# Substitutions in a nanobody directed against YafQ

Target, the mRNA interferase toxin YafQ of Escherichia coli: MIQRDIEYSGQFSKDVKLAQKRHKDMNKLKYLMTLLINNTLPLPAVYKDHPLQSSWKGYRDAHVEPDWILIYKLTDKLLRFERTGTHAALFG

Starting nanobody (VHH): EVQLVESGGGLVQPGGSLRLSCAASGFTVDDYNFGWFRQAPGQEREFVALILGLTDYTDYSDSAKGRFTISRDNAKNTVYLQMNSLKPEDTGVYFCAAQIPRRGGARPESFDYWGQGTQVTVSS

Backbone model:
Amino acid sequence: MIQRDIEYSGQFSKDVKLAQKRHKDMNKLKYLMTLLINNTLPLPAVYKDHPLQSSWKGYRDAHVEPDWILIYKLTDKLLRFERTGTHAALFG
Amino acid sequence: EVQLVESGGGLVQPGGSLRLSCAASGFTVDDYNFGWFRQAPGQEREFVALILGLTDYTDYSDSAKGRFTISRDNAKNTVYLQMNSLKPEDTGVYFCAAQIPRRGGARPESFDYWGQGTQVTVSS
């Protein structure tokens, strides 16, 4: 059963569709999201999960692949998926 | 305009199977989260299954786990509920519902759109 309210930003939806169009392995993203939805924390070390700073304060970065980032917010009551894409697209 | 139309209900013996369909129009099924709910006479609607639009993450009520499967066919813009090993307590009206992705959750009040329902009767 889902423990938190789950939100997706409007841009996250577009980011996901772009990744699909570019033939990314969407199972990797879905698996990482499922770990977060199920509150399976801490994430495995391979994801290099860490907090973001500055304009992204309050958000976290996890790597689906070395250059495929998931930006999300996680509080006691909320899991929000904000963006996904390359470092250049997200931070560039 | 958004519409959800359920079909596939009917009378089935205990242990039988049914597949419910929910045809969506006015939006694409991969942009929204979908749920199946059921309601027995005199009872409140209860959660059965959920599929999240972006990830195909699925969640089930305790009574549905292991017997029911929610799935989505984006090409047909349709959501399904495969119900196996049906029991008399599964009897009720089954409703398809959709929520905008920003809402989340499995409670009926978090769903924005509802179908009119399809009757499932499990009787020996």

The site on YafQ comprised the N-terminal Met1 and Ile2, a strand from Asp5 to Tyr8, and helical residues in the stretches Phe12 to Gln20 and Leu29 to Asn38. Numbering ran sequentially along each chain and followed no antibody scheme. All structures and outcomes described here were computed, and none was measured. Each mutant was made from, and compared with, the best design so far, termed the incumbent.

1. The binder with tyrosine 57 to histidine in CDR2 and arginine 102 to serine in CDR3 was predicted to be comparable to the starting design. His57 lay against target Ile37, and Ser102 formed a backbone hydrogen bond with target Tyr8. The starting design could not be placed reliably on YafQ, so contacts could not be compared. It remained the incumbent.

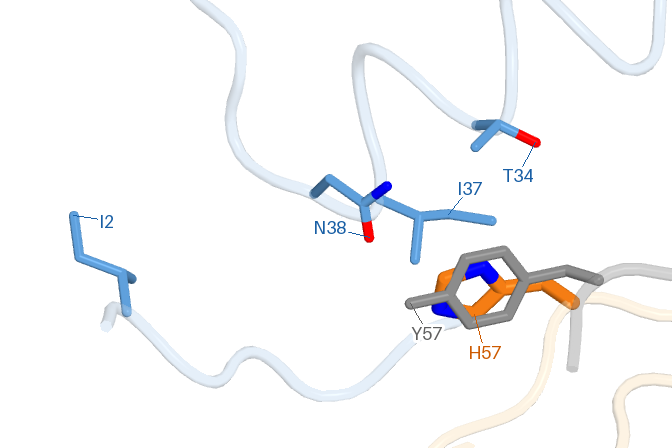
Tyrosine 57 (gray, old) to histidine (orange, new), with target Ile2, Thr34, Ile37 and Asn38 (blue). Here and below, any dashes link polar atoms that lie close in one sampled model; the text goes by what most predictions agree on, which may be fewer bonds.

2. With glycine 53 to tryptophan in CDR2 and arginine 102 to glycine, the modelled complex seemed far more tightly bound. Trp53 settled against target Tyr8, Phe12, Ser13 and Val16, while Gly102 only grazed target Glu7 and Tyr8. An indole plausibly suited this largely nonpolar patch, although the two substitutions were not tested separately. Both were carried forward.

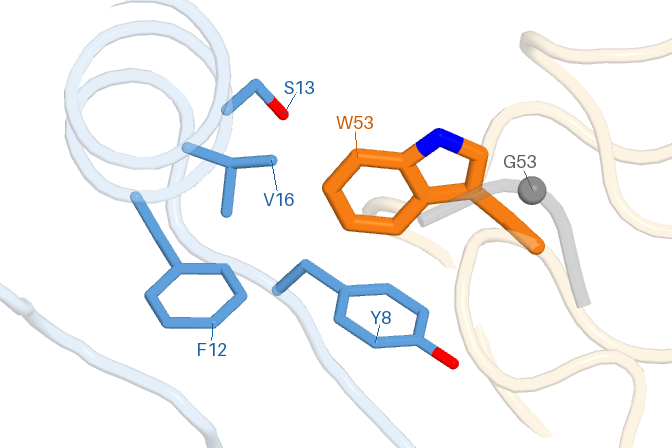
Glycine 53 to tryptophan, with target Tyr8, Phe12, Ser13 and Val16.

3. Threonine 55 to tryptophan in CDR2 yielded a far looser predicted binder. Thr55 had rested on target Met33, whereas the mutant could not be positioned with confidence. There may have been too little room for an indole beside the helix. Thr55 was retained.

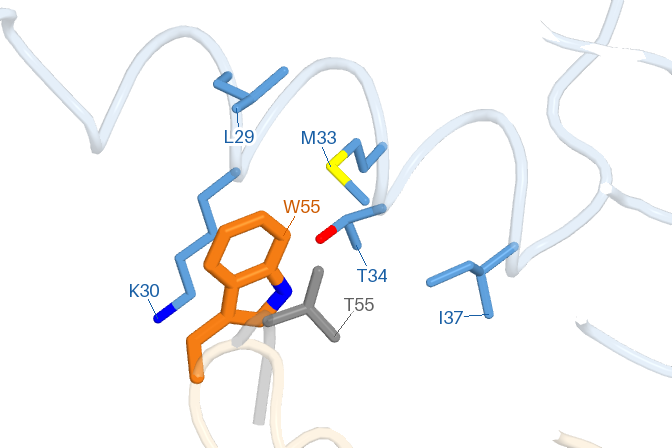
Threonine 55 to tryptophan, with target Leu29, Lys30, Met33, Thr34 and Ile37.

4. The variant with asparagine 33 to serine in CDR1 and alanine 106 to leucine in CDR3 gained predicted strength over the incumbent. Ser33 gave up a marginal contact with target Tyr8, and Leu106 brushed target Met1 where alanine had made no lasting contact. These small changes did not explain the gain. Both substitutions were kept.

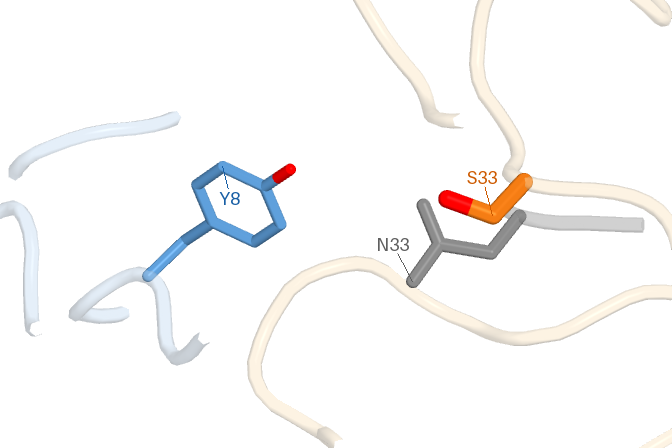
Asparagine 33 to serine, with target Tyr8.

5. The binder with glutamine 99 to alanine in CDR3 was computed to be about equal to the incumbent. Neither residue steadily touched YafQ. Elsewhere, new contacts with target Met1 and Ile37 may have offset losses that included the salt bridge from binder Asp31 to target Lys17. Gln99 stayed.

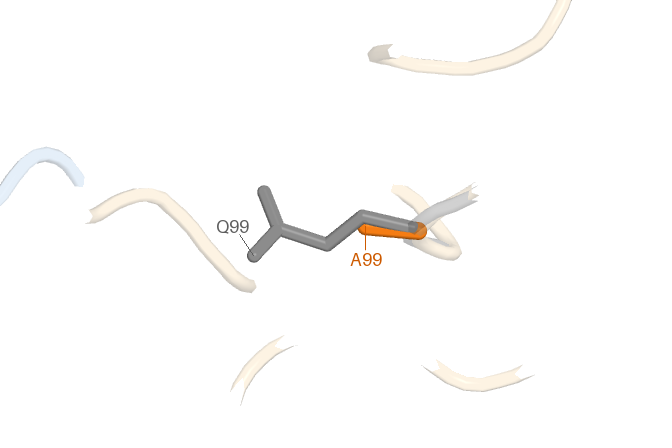
Glutamine 99 to alanine, with no target residue near enough to draw.

6. With leucine 52 to tyrosine and tryptophan 53 to phenylalanine in CDR2, the modelled complex seemed far more loosely bound. Phe53 kept the partners of tryptophan, but Tyr52 met target Ile6 where leucine had met Ile2 and Ile37. The nanobody shifted, and its Tyr57 lost target Ile2, Thr34 and Asn38. Either the bulkier residue at 52 or the smaller ring at 53 could have been responsible, and neither was kept.

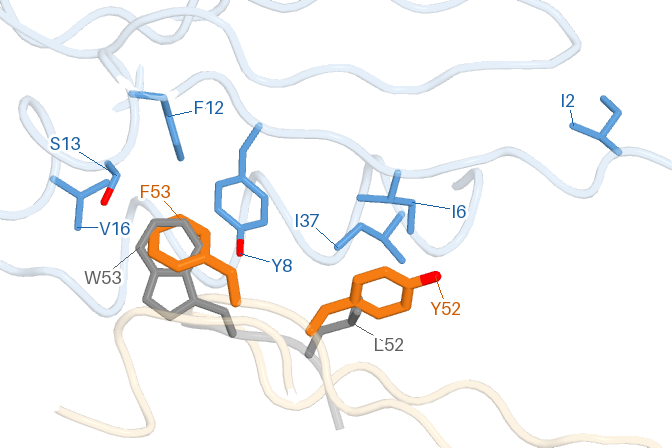
Leucine 52 to tyrosine and tryptophan 53 to phenylalanine, with target Ile2, Ile6, Tyr8, Phe12, Ser13, Val16 and Ile37.

7. Glycine 104 to valine in CDR3 yielded a slightly tighter predicted binder. Glycine had only skimmed target Ile6, whereas valine formed a backbone hydrogen bond with it and nestled against both Ile6 and Tyr8. Beta-branched residues favor extended backbones, which may have helped pairing with the target strand. Binder Arg103 gained contact with target Glu7, while binder Pro101 left target Tyr8. The mutant became the incumbent.

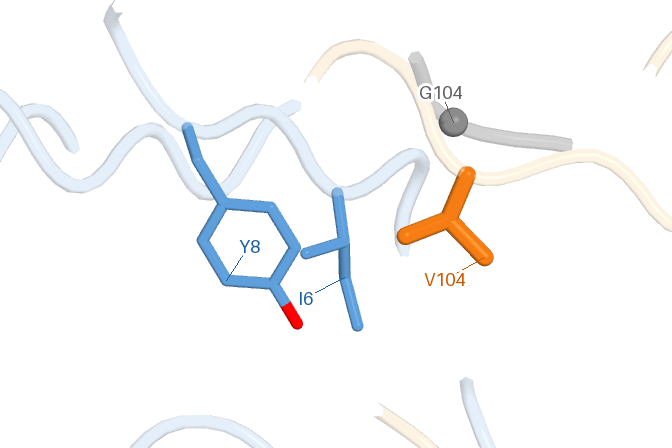
Glycine 104 to valine, with target Ile6 and Tyr8.

8. The interaction made by the glycine 102 to tyrosine variant lost predicted strength against the incumbent. Gly102 by now shared a backbone hydrogen bond with target Tyr8. Tyrosine preserved this and added contacts with target Ser9 and Gly10, so the contacts did not account for the loss. The ring may have strained the loop. Gly102 was retained.

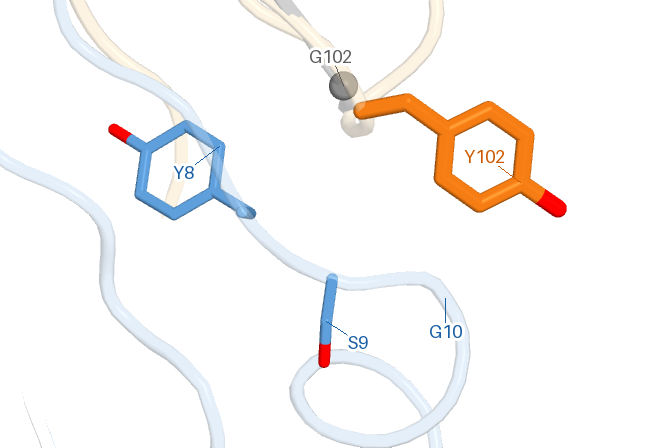
Glycine 102 to tyrosine, with target Tyr8, Ser9 and Gly10.

9. The binder with isoleucine 100 to proline in CDR3 was a stronger predicted hit than the incumbent. Neither residue made a persistent target contact, which suggested an indirect effect. Proline restricts the backbone and might have held the loop nearer its bound shape. It was carried forward.

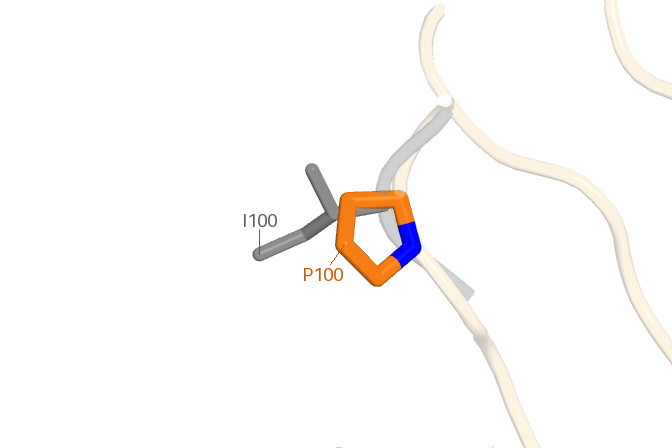
Isoleucine 100 to proline, with no target residue near enough to draw.

10. With tyrosine 57 to histidine alone, the modelled complex seemed about as tightly bound. Histidine preserved the hydrogen bond to target Asn38 and the contacts with Thr34 and Ile37, but no longer reached Ile2. Binder Arg103 switched its salt bridge from target Glu7 to Asp5. The smaller polar ring apparently did much the same job, and the incumbent stood.

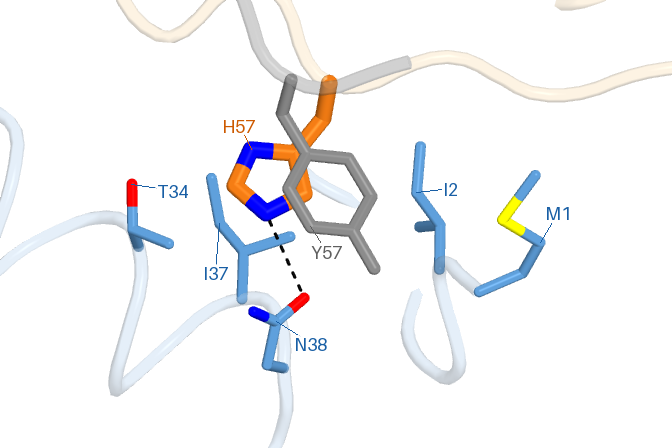
Tyrosine 57 to histidine, with target Met1, Ile2, Thr34, Ile37 and Asn38.

11. Valine 104 to isoleucine yielded a slightly tighter predicted binder. The backbone hydrogen bond to target Ile6 and the contacts with Ile6 and Tyr8 persisted. Isoleucine retained beta-branching, and its extra carbon may have covered the same nonpolar surface a little more fully. It was adopted.

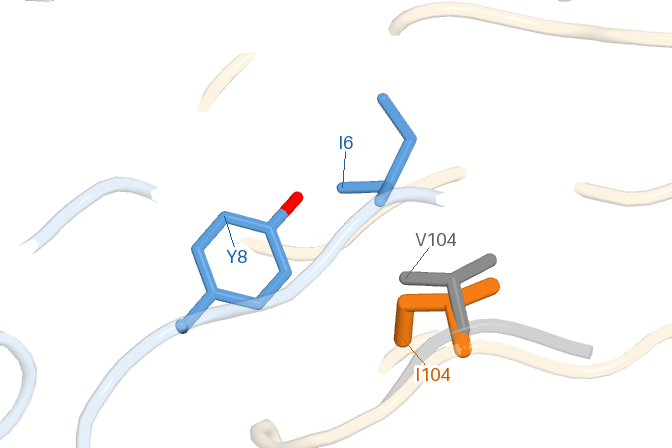
Valine 104 to isoleucine, with target Ile6 and Tyr8.

12. The interaction made by the proline 100 to arginine variant lost computed strength. Arginine, like proline, had no stable target contact, but binder Asp31 lost its salt bridge to target Lys17 and binder Tyr57 parted from target Thr34. The result was consistent with a loop-shaping role for Pro100, which stayed.

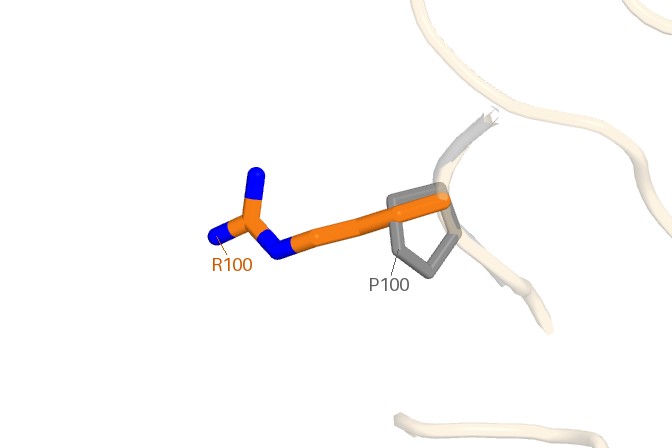
Proline 100 to arginine, with no target residue near enough to draw.

13. The binder with tyrosine 57 to histidine, now in the Ile104 background, was a comparable predicted hit to the incumbent. Like tyrosine, histidine touched target Ile2, Thr34 and Ile37 and hydrogen-bonded to Asn38, again suggesting that either polar ring suited this mixed surface. Tyr57 remained.

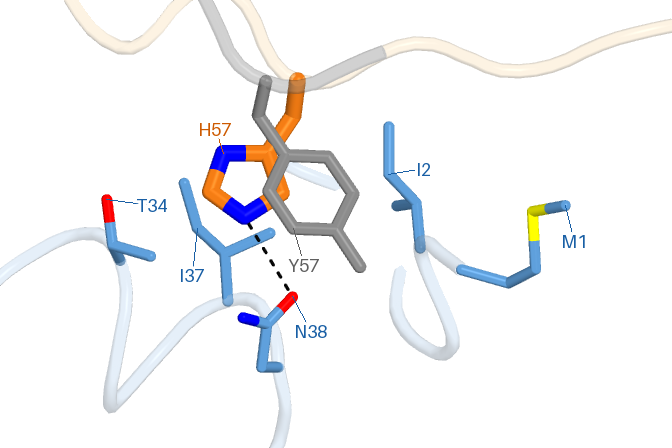
Tyrosine 57 to histidine, with target Met1, Ile2, Thr34, Ile37 and Asn38.

14. With tryptophan 53 to tyrosine and threonine 55 to isoleucine, the modelled complex seemed far more loosely bound. Tyr53 gained hydrogen bonds to target Tyr8 and Ser13 but lost Phe12 and Val16. Ile55 reached target Lys30 as well as Met33, while binder Leu54 lost its own contact with that lysine. Poorer nonpolar burial at 53, crowding at 55, or both may have outweighed the new bonds. Neither substitution was kept.

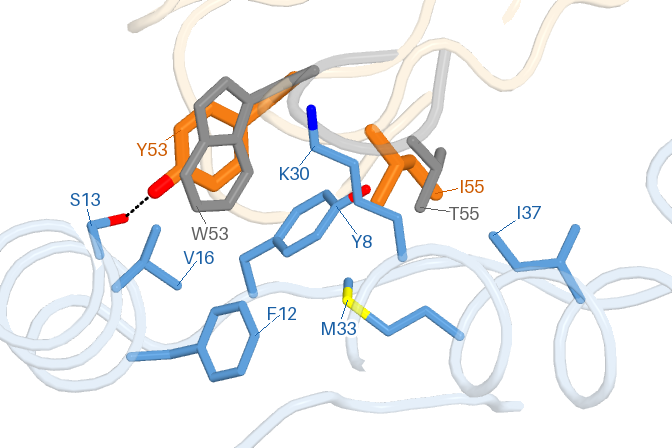
Tryptophan 53 to tyrosine and threonine 55 to isoleucine, with target Tyr8, Phe12, Ser13, Val16, Lys30, Met33 and Ile37.

15. Leucine 54 to tryptophan in CDR2 yielded a far looser predicted binder. Leucine had sat among target Val16, Lys30 and Met33. Tryptophan kept these, reached target Met26 and Leu29, and added a backbone hydrogen bond to Lys30. The contacts alone did not explain the loss, but the indole may have been too large to sit comfortably between the helices. Leu54 was retained.

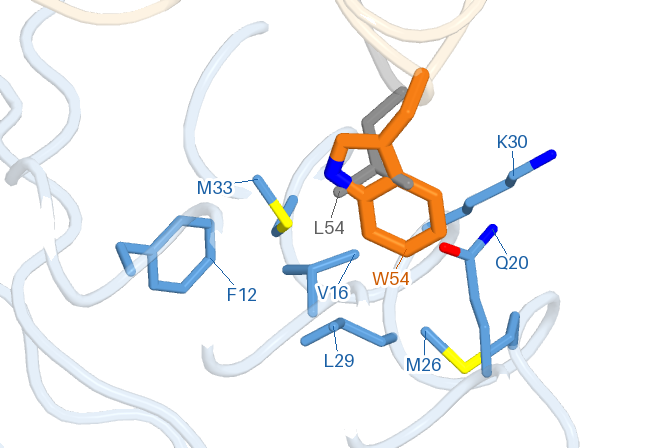
Leucine 54 to tryptophan, with target Phe12, Val16, Gln20, Met26, Leu29, Lys30 and Met33.

16. The interaction made by the isoleucine 104 to lysine variant lost a great deal of predicted strength. Lysine lay against target Asp5 and formed a salt bridge with Glu7, but gave up the backbone bond to Ile6 and the contacts with Ile6 and Tyr8. A charge pair appeared to be a poor replacement for strand pairing and nonpolar burial. Ile104 stayed.

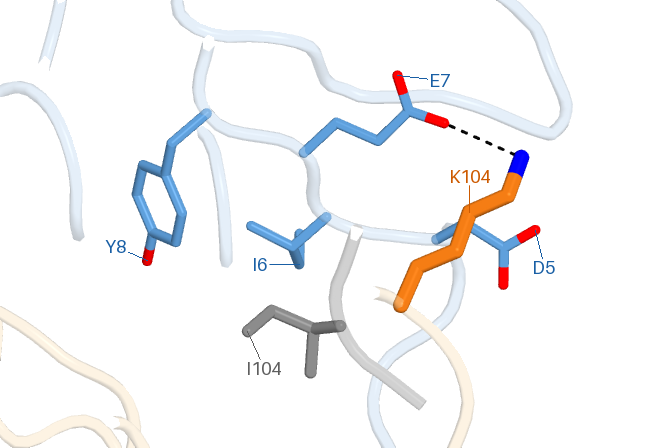
Isoleucine 104 to lysine, with target Asp5, Ile6, Glu7 and Tyr8.

The best design overall was mutant 11: EVQLVESGGGLVQPGGSLRLSCAASGFTVDDYSFGWFRQAPGQEREFVALILWLTDYTDYSDSAKGRFTISRDNAKNTVYLQMNSLKPEDTGVYFCAAQPPGRIGLRPESFDYWGQGTQVTVSS

It differed from the start by Ser33, Trp53, Pro100, Gly102, Ile104 and Leu106, and was predicted to bind far better, with a confidently modelled interface.

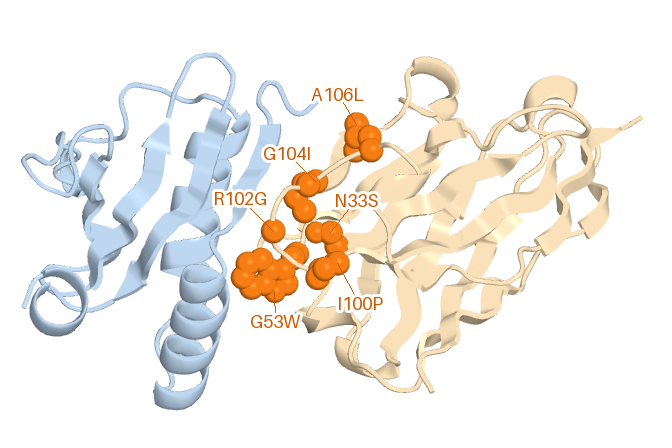
The final complex, with YafQ pale blue, the nanobody pale orange and side chains differing from the start as orange spheres.

The predictions favored a binder that engaged the YafQ helices through CDR2. This meant tryptophan at 53 against target Tyr8, Phe12, Ser13 and Val16, flanked by smaller residues: Leu52 at target Ile2, and Leu54 and Thr55 at target Met33. Position 57 accepted either tyrosine or histidine as a ring able to hydrogen-bond to target Asn38. In CDR1, Asp31 paired with target Lys17.

In CDR3, the predictions favored backbone bonds from positions 102 and 104 to target Tyr8 and Ile6, respectively. The preferred residues were proline at 100, glycine over tyrosine at 102, and a beta-branched hydrophobic residue at 104. The predictions argued against tryptophan at 54 or 55, lysine at 104, and the paired substitutions that removed Trp53. Added contacts or polar bonds were no sure sign of improvement, especially when they came at the cost of nonpolar packing.